Biochemist: The target is a right-handed beta helix domain-containing protein from Bacteroidales.

Target sequence: MLLINSKDAFWNTEHVTVYDSELIGEYLGWHSHNLRLVNCKISSTQPLCYAHDFVMENCVMADDADLCFEYSSINATIKSLVHSVKNSRSGSIMAESYGEIILDENIKAPGNCELRLWDNTTCFNQ

Starting minibinder: LAGLSALEFMRALYNYQQSREPGPYPEGSGQYRVKVPKDEAGVEAVVRRLLTDGKPKEVAIAHLYNLAVIHPKDFARVLEKNPDVKDKIAALLQ

Computed backbone of the complex, before any changes:
């Protein structure tokens, strides 16, 4: 297990994969391209904003991880509550629950990012 | 549109939202927060608030879409039990 504790970790990275780590610090992963987190725990306010083709696999969002994923293209599986999601741009998220969703008045479409619950069958998957 | 079954209505809502082109990344002037409800009564309460609280049409539709994806069974039941809600959402999609 790797512990990373820094502000602005993984900014502007390209094609980085992080395994089995605890990531602590504000503004994680901003402007990343093809950042992939596998089995990680994220303790970061405003994490993973402006991310391009970001992937999370079986990650946990800590209680302080809020205002997540703003303007990001993301495909994520999250084993926890996501405290808040703000203006996510595209892709899909599977989480245990969502606390709050925040949209600016000019945001185009949540259909560009689908917010789903684990094991939830919807008519839209037909 | 209001004459459709709940599932057909939800499909129309999804198609509306998913067919929107990604726009430029505009500077937003307001933020609209929704606490995600946990049950059918909560879904109804949030839906009714979204229809009456004066937020921009496209923001309301986007939040309604999010609720329908997160809680599809509860959303469908709200539509089935509340024709007035169904009519008001249909008017937004016109």
């Amino acid at each position: 297990m790797l512990l990373i504790n820094s502000k602005d970790a993984f900014w502007n990275t390209e094609h980085v994969t992080v395994y089995d780590s605890e990531l602590i610090g504000e503004y994680l992963g901003w402007h990343s391209h093809n950042l992939r987190l596998v089995n990680c725990k994220i303790s970061s306010t405003q994490p993973l904003c402006y991310a391009h083709d970001f992937v999370m696999e079986n990650c946990v969002m800590a209680d302080d991880a809020d205002l997540c994923f703003e303007y990001s293209s993301i495909n994520a599986t999250i084993k926890s509550l996501v405290h808040s999601v703000k203006n996510s741009r595209s892709g899909s998220i599977m989480a245990e629950s969502y606390g709050e969703i925040i949209l600016d008045e000019n945001i185009k479409a949540p259909g560009n990012c689908e917010l789903r619950l684990w094991d939830n069958t919807t008519c839209f998957n037909q | 549109l209001a004459g459709l079954s709940a599932l057909e209505f939800m499909r129309a809502l999804y198609n509306y939202q998913q067919s929107r082109e990604p726009g430029p990344y505009p500077e937003g002037s307001g933020q609209y927060r929704v606490k995600v409800p946990k049950d059918e009564a909560g879904v109804e309460a949030v839906v009714r608030r979204l229809l009456t609280d004066g937020k921009p049409k496209e923001v309301a539709i986007a939040h309604l879409y999010n609720l329908a994806v997160i809680h599809p069974k509860d959303f469908a039941r709200v539509l089935e039990k509340n024709p007035d809600v169904k009519d008001k959402i249909a008017a937004l999609l016109q």

Structural biologist: Every structure and change in binding here is a prediction, not a measurement.

Biochemist: The first design changes binder tyrosine 65, which rests on target Gly111, to asparagine. Is it worth pursuing?

Structural biologist: Not for binding, which is predicted to be about the same, so the starting design remains the parent. Asn65 makes no lasting contact, suggesting that the touch on Gly111 adds little.

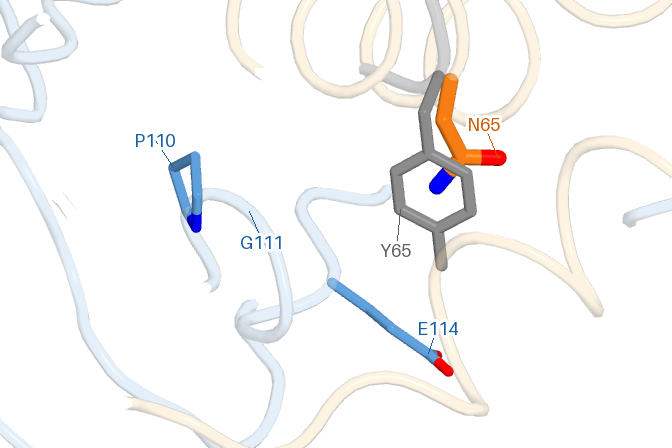
Tyrosine 65 to asparagine near target Gly111, with the old side chain gray, the new one orange and target residues blue. Each close-up shows one of several predicted models, with close polar atoms joined by dashes; some don't hold up in repeat predictions, and the text doesn't count them.

Biochemist: Next come glutamine 18 to arginine, tyrosine 25 to glutamate and glutamine 31 to glutamate. On the target, the originals contact Glu114, Tyr71 and Arg89, and Ile102, respectively. Are these edits beneficial?

Structural biologist: Yes, predicted binding improves, and this becomes the parent. Glu31 keeps Ile102 and adds a salt bridge to target Lys86, while the other two positions largely lose contact. The charge pair may explain the gain, though the edits come together.

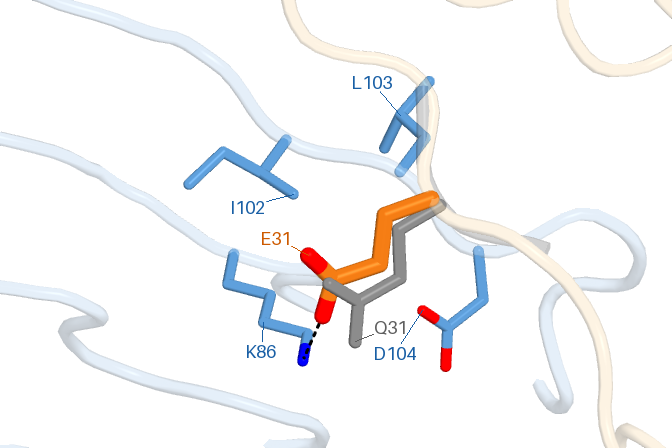
Glutamine 31 to glutamate, with target Lys86 and Ile102.

Biochemist: Take arginine 18 to methionine, glutamate 25 to aspartate and glutamate 31 to arginine. Only Glu31 has firm contacts, with target Lys86 and Ile102. Is this a weaker binder?

Structural biologist: Yes, far weaker in the prediction. Met18 meets target Asn112, while Asp25 and Arg31 pair with target Arg89 and Glu105. Losing the Lys86 bridge may outweigh these, but no edit is isolated.

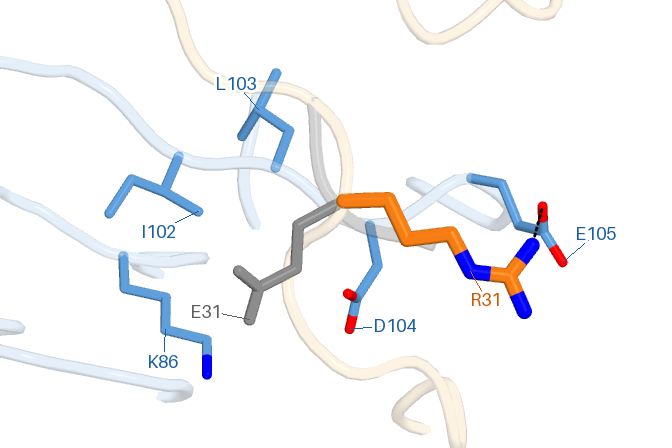
Glutamate 31 to arginine, with target Lys86 and Glu105.

Biochemist: Consider glutamate 21 to asparagine, glutamate 25 to aspartate and arginine 33 to glycine. The glutamates hardly engage, while Arg33 pairs with target Glu100 and lies against Ile102. If built, would this beat the parent?

Structural biologist: Probably not; it is predicted to fall short. Asp25 bridges to target Arg89, but Asn21 and Gly33 only graze the surface. Glycine gives up a salt bridge and may loosen the binder's strand.

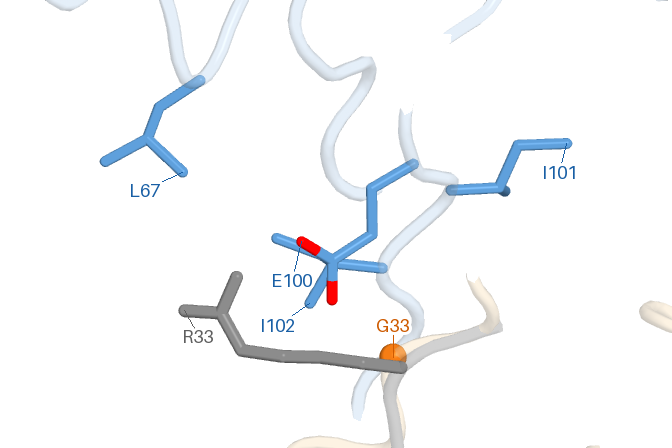
Arginine 33 to glycine, with target Glu100 and Ile102.

Biochemist: What about tyrosine 32 to phenylalanine, valine 34 to alanine and valine 59 to isoleucine? The first two pair backbones with target Leu103 and Ile101; Tyr32 and Val59 touch target Glu105. Worth pursuing?

Structural biologist: No, modelled binding is much worse. The backbone bonds survive, but both Glu105 contacts go, and Ile59 meets target Asp104. Alanine's lower preference for strands could also contribute.

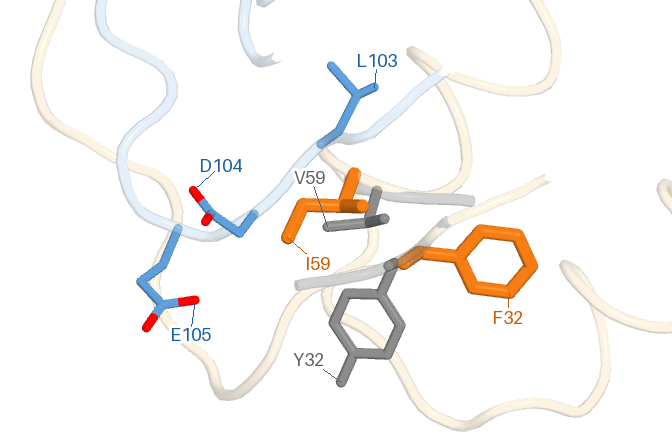
Tyrosine 32 to phenylalanine and valine 59 to isoleucine, with target Leu103, Asp104 and Glu105.

Biochemist: In the binder's third helix, Ile70 nestles against target Tyr98, Leu115 and Leu117, its backbone hydrogen-bonding to Asn120. Is isoleucine 70 to leucine beneficial?

Structural biologist: No, it is predicted to be detrimental. Leucine keeps the hydrophobic partners but loses the hydrogen bond, perhaps because its different branching seats the helix differently.

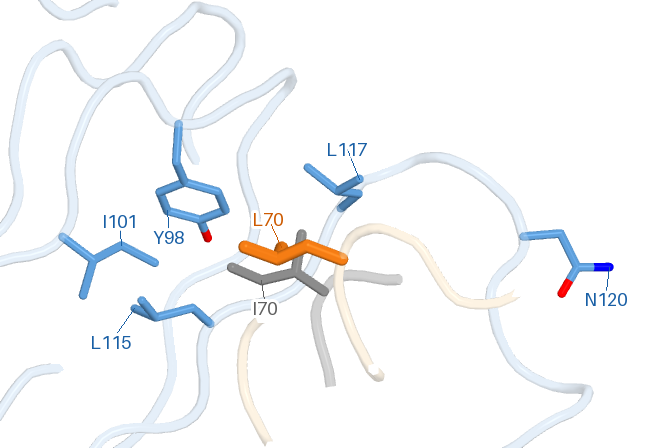
Isoleucine 70 to leucine, with target Tyr98, Leu115, Leu117 and Asn120.

Biochemist: Binder loop residue Glu25 only brushes target Asn106. Does glutamate 25 to aspartate alone weaken binding?

Structural biologist: Yes, computed binding is weaker, despite a new salt bridge to target Arg89. Binder Tyr65 loses target Asn112, but the contacts offer no clear explanation.

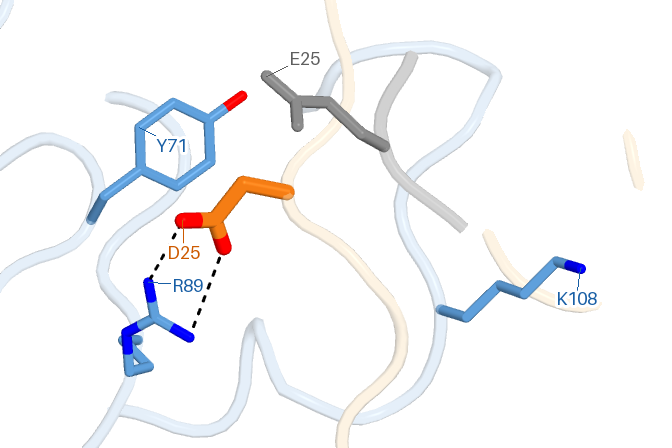
Glutamate 25 to aspartate, with target Tyr71 and Arg89.

Biochemist: Now arginine 20 to isoleucine, tyrosine 32 to phenylalanine and alanine 68 to lysine. Arg20 has no stable partner, Tyr32 contacts target Leu103 and Glu105, and Ala68 touches target Phe124. Would this outdo the parent?

Structural biologist: Probably not; weaker binding is expected. Phe32 keeps only its backbone bond, neither Ile20 nor Lys68 holds a contact, and the binder shifts position. Lost packing may matter, though the edits cannot be separated.

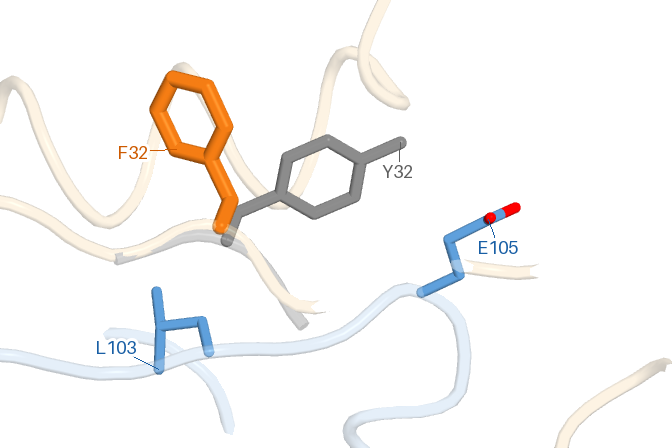
Tyrosine 32 to phenylalanine, with target Leu103 and Glu105.

Biochemist: Is glycine 23 to asparagine, with valine 59 to glutamate and proline 72 to glutamate, worth pursuing? The originals respectively graze target Lys108 and touch Glu105 and Asn120.

Structural biologist: No, it is predicted to bind worse. Asn23 bonds to target Lys108 and Glu72 to target Cys123, but Glu59 barely engages. Placing an acid beside target Asp104 and Glu105 may offset the new bonds.

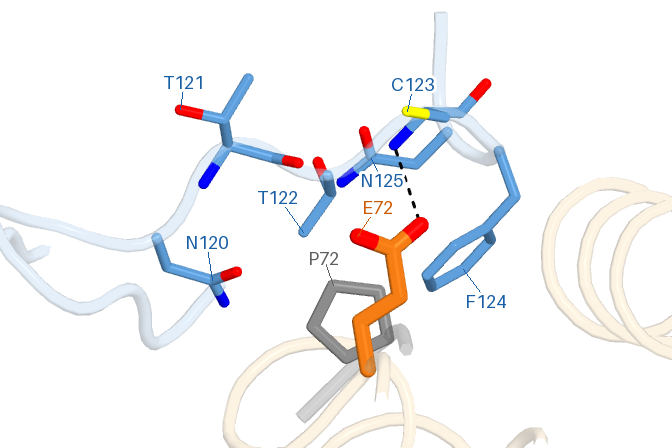
Proline 72 to glutamate, with target Thr122, Cys123 and Phe124.

Biochemist: Can proline 72 to tryptophan, replacing that contact with target Asn120, be regarded as beneficial?

Structural biologist: Yes, modelled binding improves, making this the parent. From the fourth helix, Trp72 hydrogen-bonds to target Asn120 and the Thr121 backbone, and lies along Thr121, Thr122 and Cys123. Its broad ring probably covers this loop better than proline can.

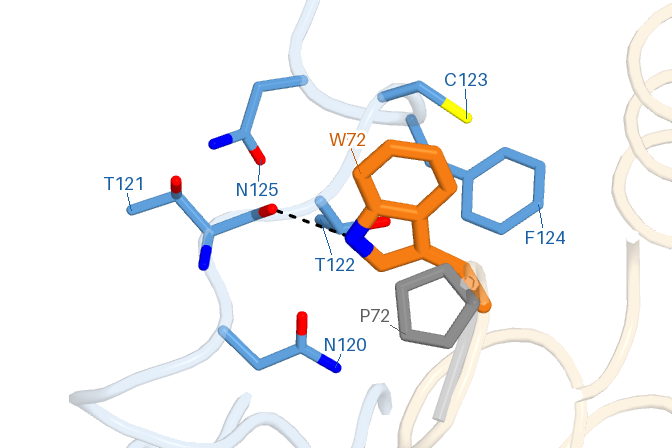
Proline 72 to tryptophan, with target Asn120 through Cys123.

Biochemist: Does isoleucine 70 to valine, against target Tyr98, Leu115, Leu117 and Asn120, make a weaker binder?

Structural biologist: Yes, much weaker by prediction. Valine loses Leu117 and the Asn120 bond. Together with leucine's result, this suggests that the patch needs both isoleucine's reach and its shape.

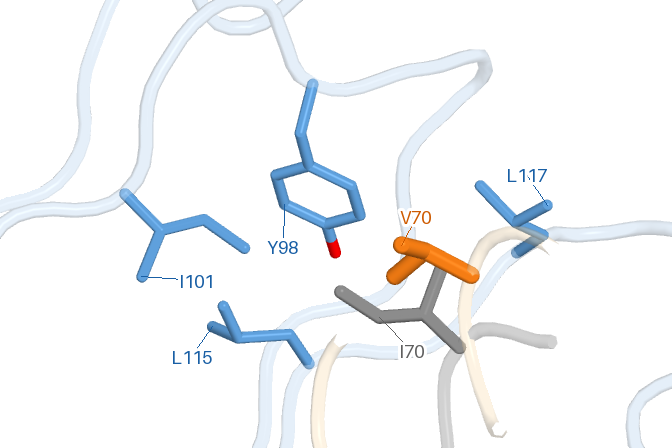
Isoleucine 70 to valine, with target Tyr98, Leu115 and Leu117.

Biochemist: Consider glutamate 21 to aspartate, glutamate 31 to tryptophan and arginine 33 to lysine. Glu21 skims target Arg89 and Ala109; the others bridge to Lys86 and Glu100. Would this beat the parent?

Structural biologist: Probably not; it is predicted to fall far short. Asp21 stays peripheral and Lys33 preserves its bridge. Trp31 touches Lys86 without complementing its charge, a plausible but unisolated cause.

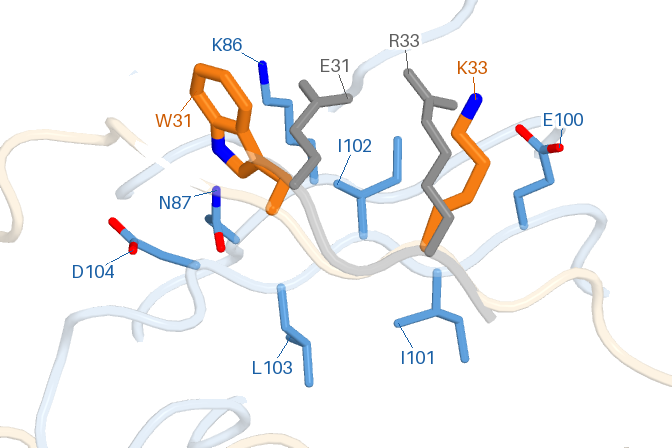
Glutamate 31 to tryptophan and arginine 33 to lysine, with target Lys86 and Glu100.

Biochemist: Just before the binder's strand, Gly30 shares a backbone hydrogen bond with target Glu105. Is glycine 30 to alanine worth pursuing?

Structural biologist: No, computed binding drops sharply. The bond remains, but binder Glu31 now sits near target Asp104, a like charge. Glycine may permit a backbone shape that alanine strains.

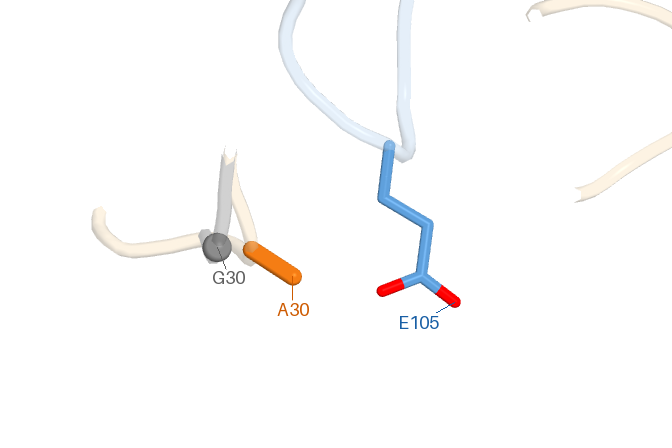
Glycine 30 to alanine, with target Glu105.

Biochemist: Next are proline 22 to glutamine, proline 26 to glutamate and lysine 55 to isoleucine. Pro22 contacts target Arg89 and Gly111, Pro26 meets target Asp104, Asn106 and Ile107, and Lys55 bridges to target Glu105. Are they beneficial?

Structural biologist: No, they are predicted to be highly detrimental. Gln22 bonds to Arg89's backbone and Glu26 to target Tyr71, but the proline packing and the salt bridge vanish. Either loss, or a floppier loop, could be responsible.

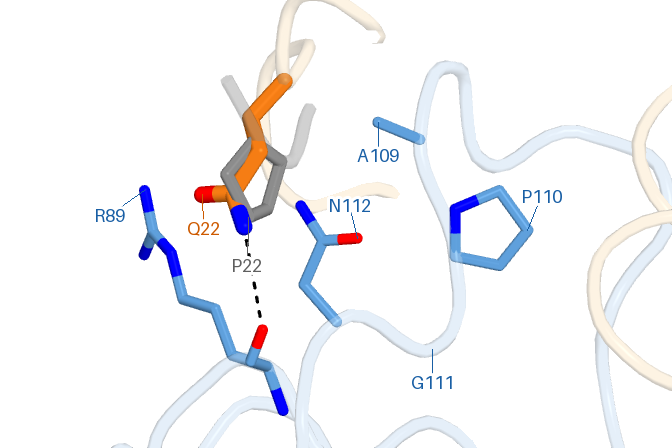
Proline 22 to glutamine, with target Arg89 and Gly111.

Biochemist: In the binder's first helix, Arg11 bonds to target Cys123's backbone and touches Gln126. Does arginine 11 to tyrosine weaken binding?

Structural biologist: Yes, in the prediction. Tyrosine keeps the bond and trades Gln126 for target Phe124. Binder Gln17, Arg18 and Pro22 lose contacts, so the ring may nudge the helix.

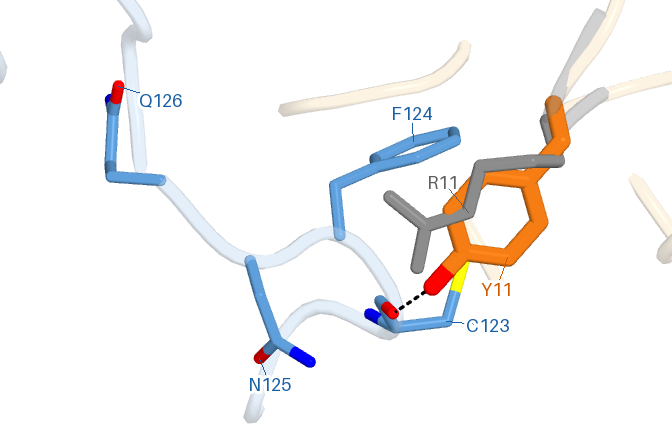
Arginine 11 to tyrosine, with target Cys123, Phe124 and Gln126.

Biochemist: Would glutamate 31 to lysine, at the contact with target Lys86 and Ile102, beat the parent?

Structural biologist: Probably not; expected binding is far worse. Lys31 makes a backbone bond to target Leu103 but loses both earlier partners. This lone edit supports a preference for negative charge beside Lys86, consistent with the arginine and tryptophan designs.

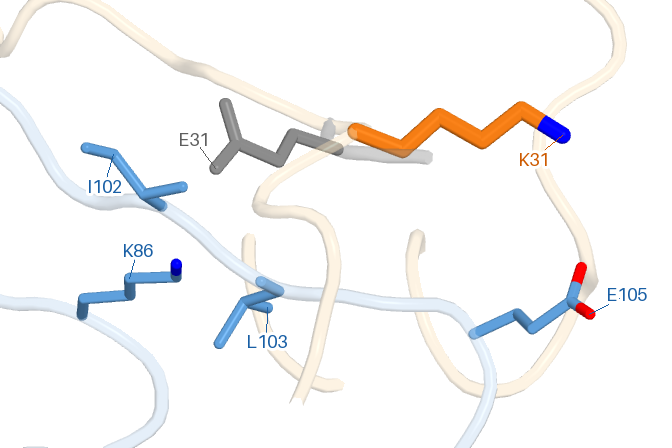
Glutamate 31 to lysine, with target Lys86, Ile102 and Leu103.

Biochemist: Binder Tyr65 now rests against target Asn112 and bonds to its backbone. Is tyrosine 65 to asparagine worth pursuing in this parent?

Structural biologist: No, predicted binding is far worse. Asn65 again finds no steady partner. The once-neutral edit probably hurts because tyrosine now has more to lose.

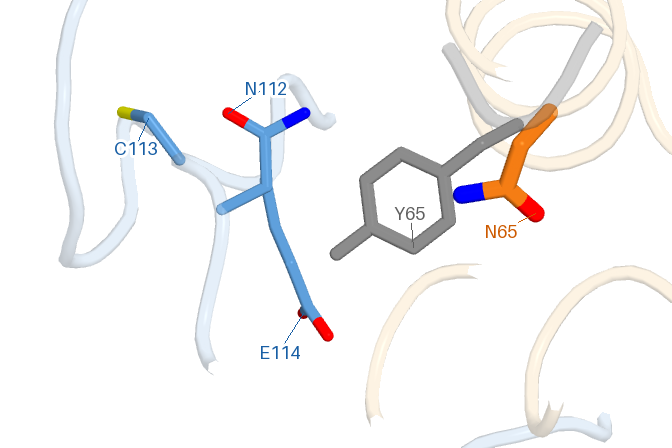
Tyrosine 65 to asparagine, with target Asn112 and Glu114.

Biochemist: Which design comes out best?

Structural biologist: The one carrying glutamine 18 to arginine, tyrosine 25 to glutamate, glutamine 31 to glutamate and proline 72 to tryptophan. It is predicted to bind far better than the start, with a confidently modelled interface.

Its sequence: LAGLSALEFMRALYNYQRSREPGPEPEGSGEYRVKVPKDEAGVEAVVRRLLTDGKPKEVAIAHLYNLAVIHWKDFARVLEKNPDVKDKIAALLQ

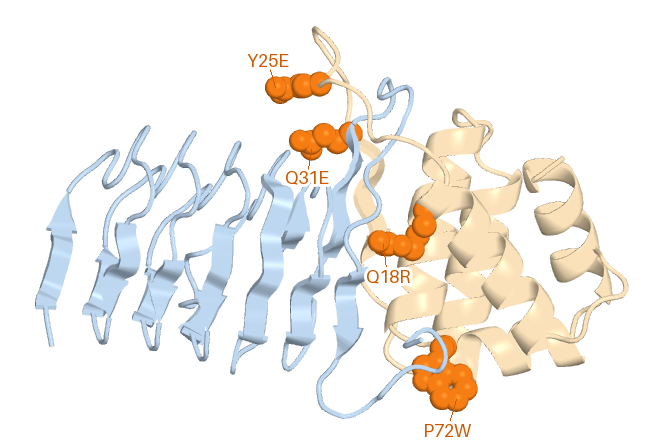
The final complex, with the target pale blue, the binder pale orange and side chains that differ from the start as orange spheres.

Biochemist: What does this target want from a binder?

Structural biologist: The predictions favor backbone pairing between binder residues 30 to 36 and target Gly99 to Glu105, with glycine at 30, glutamate at 31 facing target Lys86, and probably a positive side chain at 33 facing target Glu100. On the helices, they favor isoleucine at 70 on the hydrophobic patch, tryptophan at 72 along the target's Asn120 loop, tyrosine at 65 once it engages target Asn112, and arginine over tyrosine at 11.

They disfavor positive charge at 31, reshaping residue 70 and shortening Glu25, even though that adds a salt bridge. Less certainly, since those edits come in groups, they favor keeping binder Pro22, Pro26, Tyr32, Val34, Lys55 and Val59.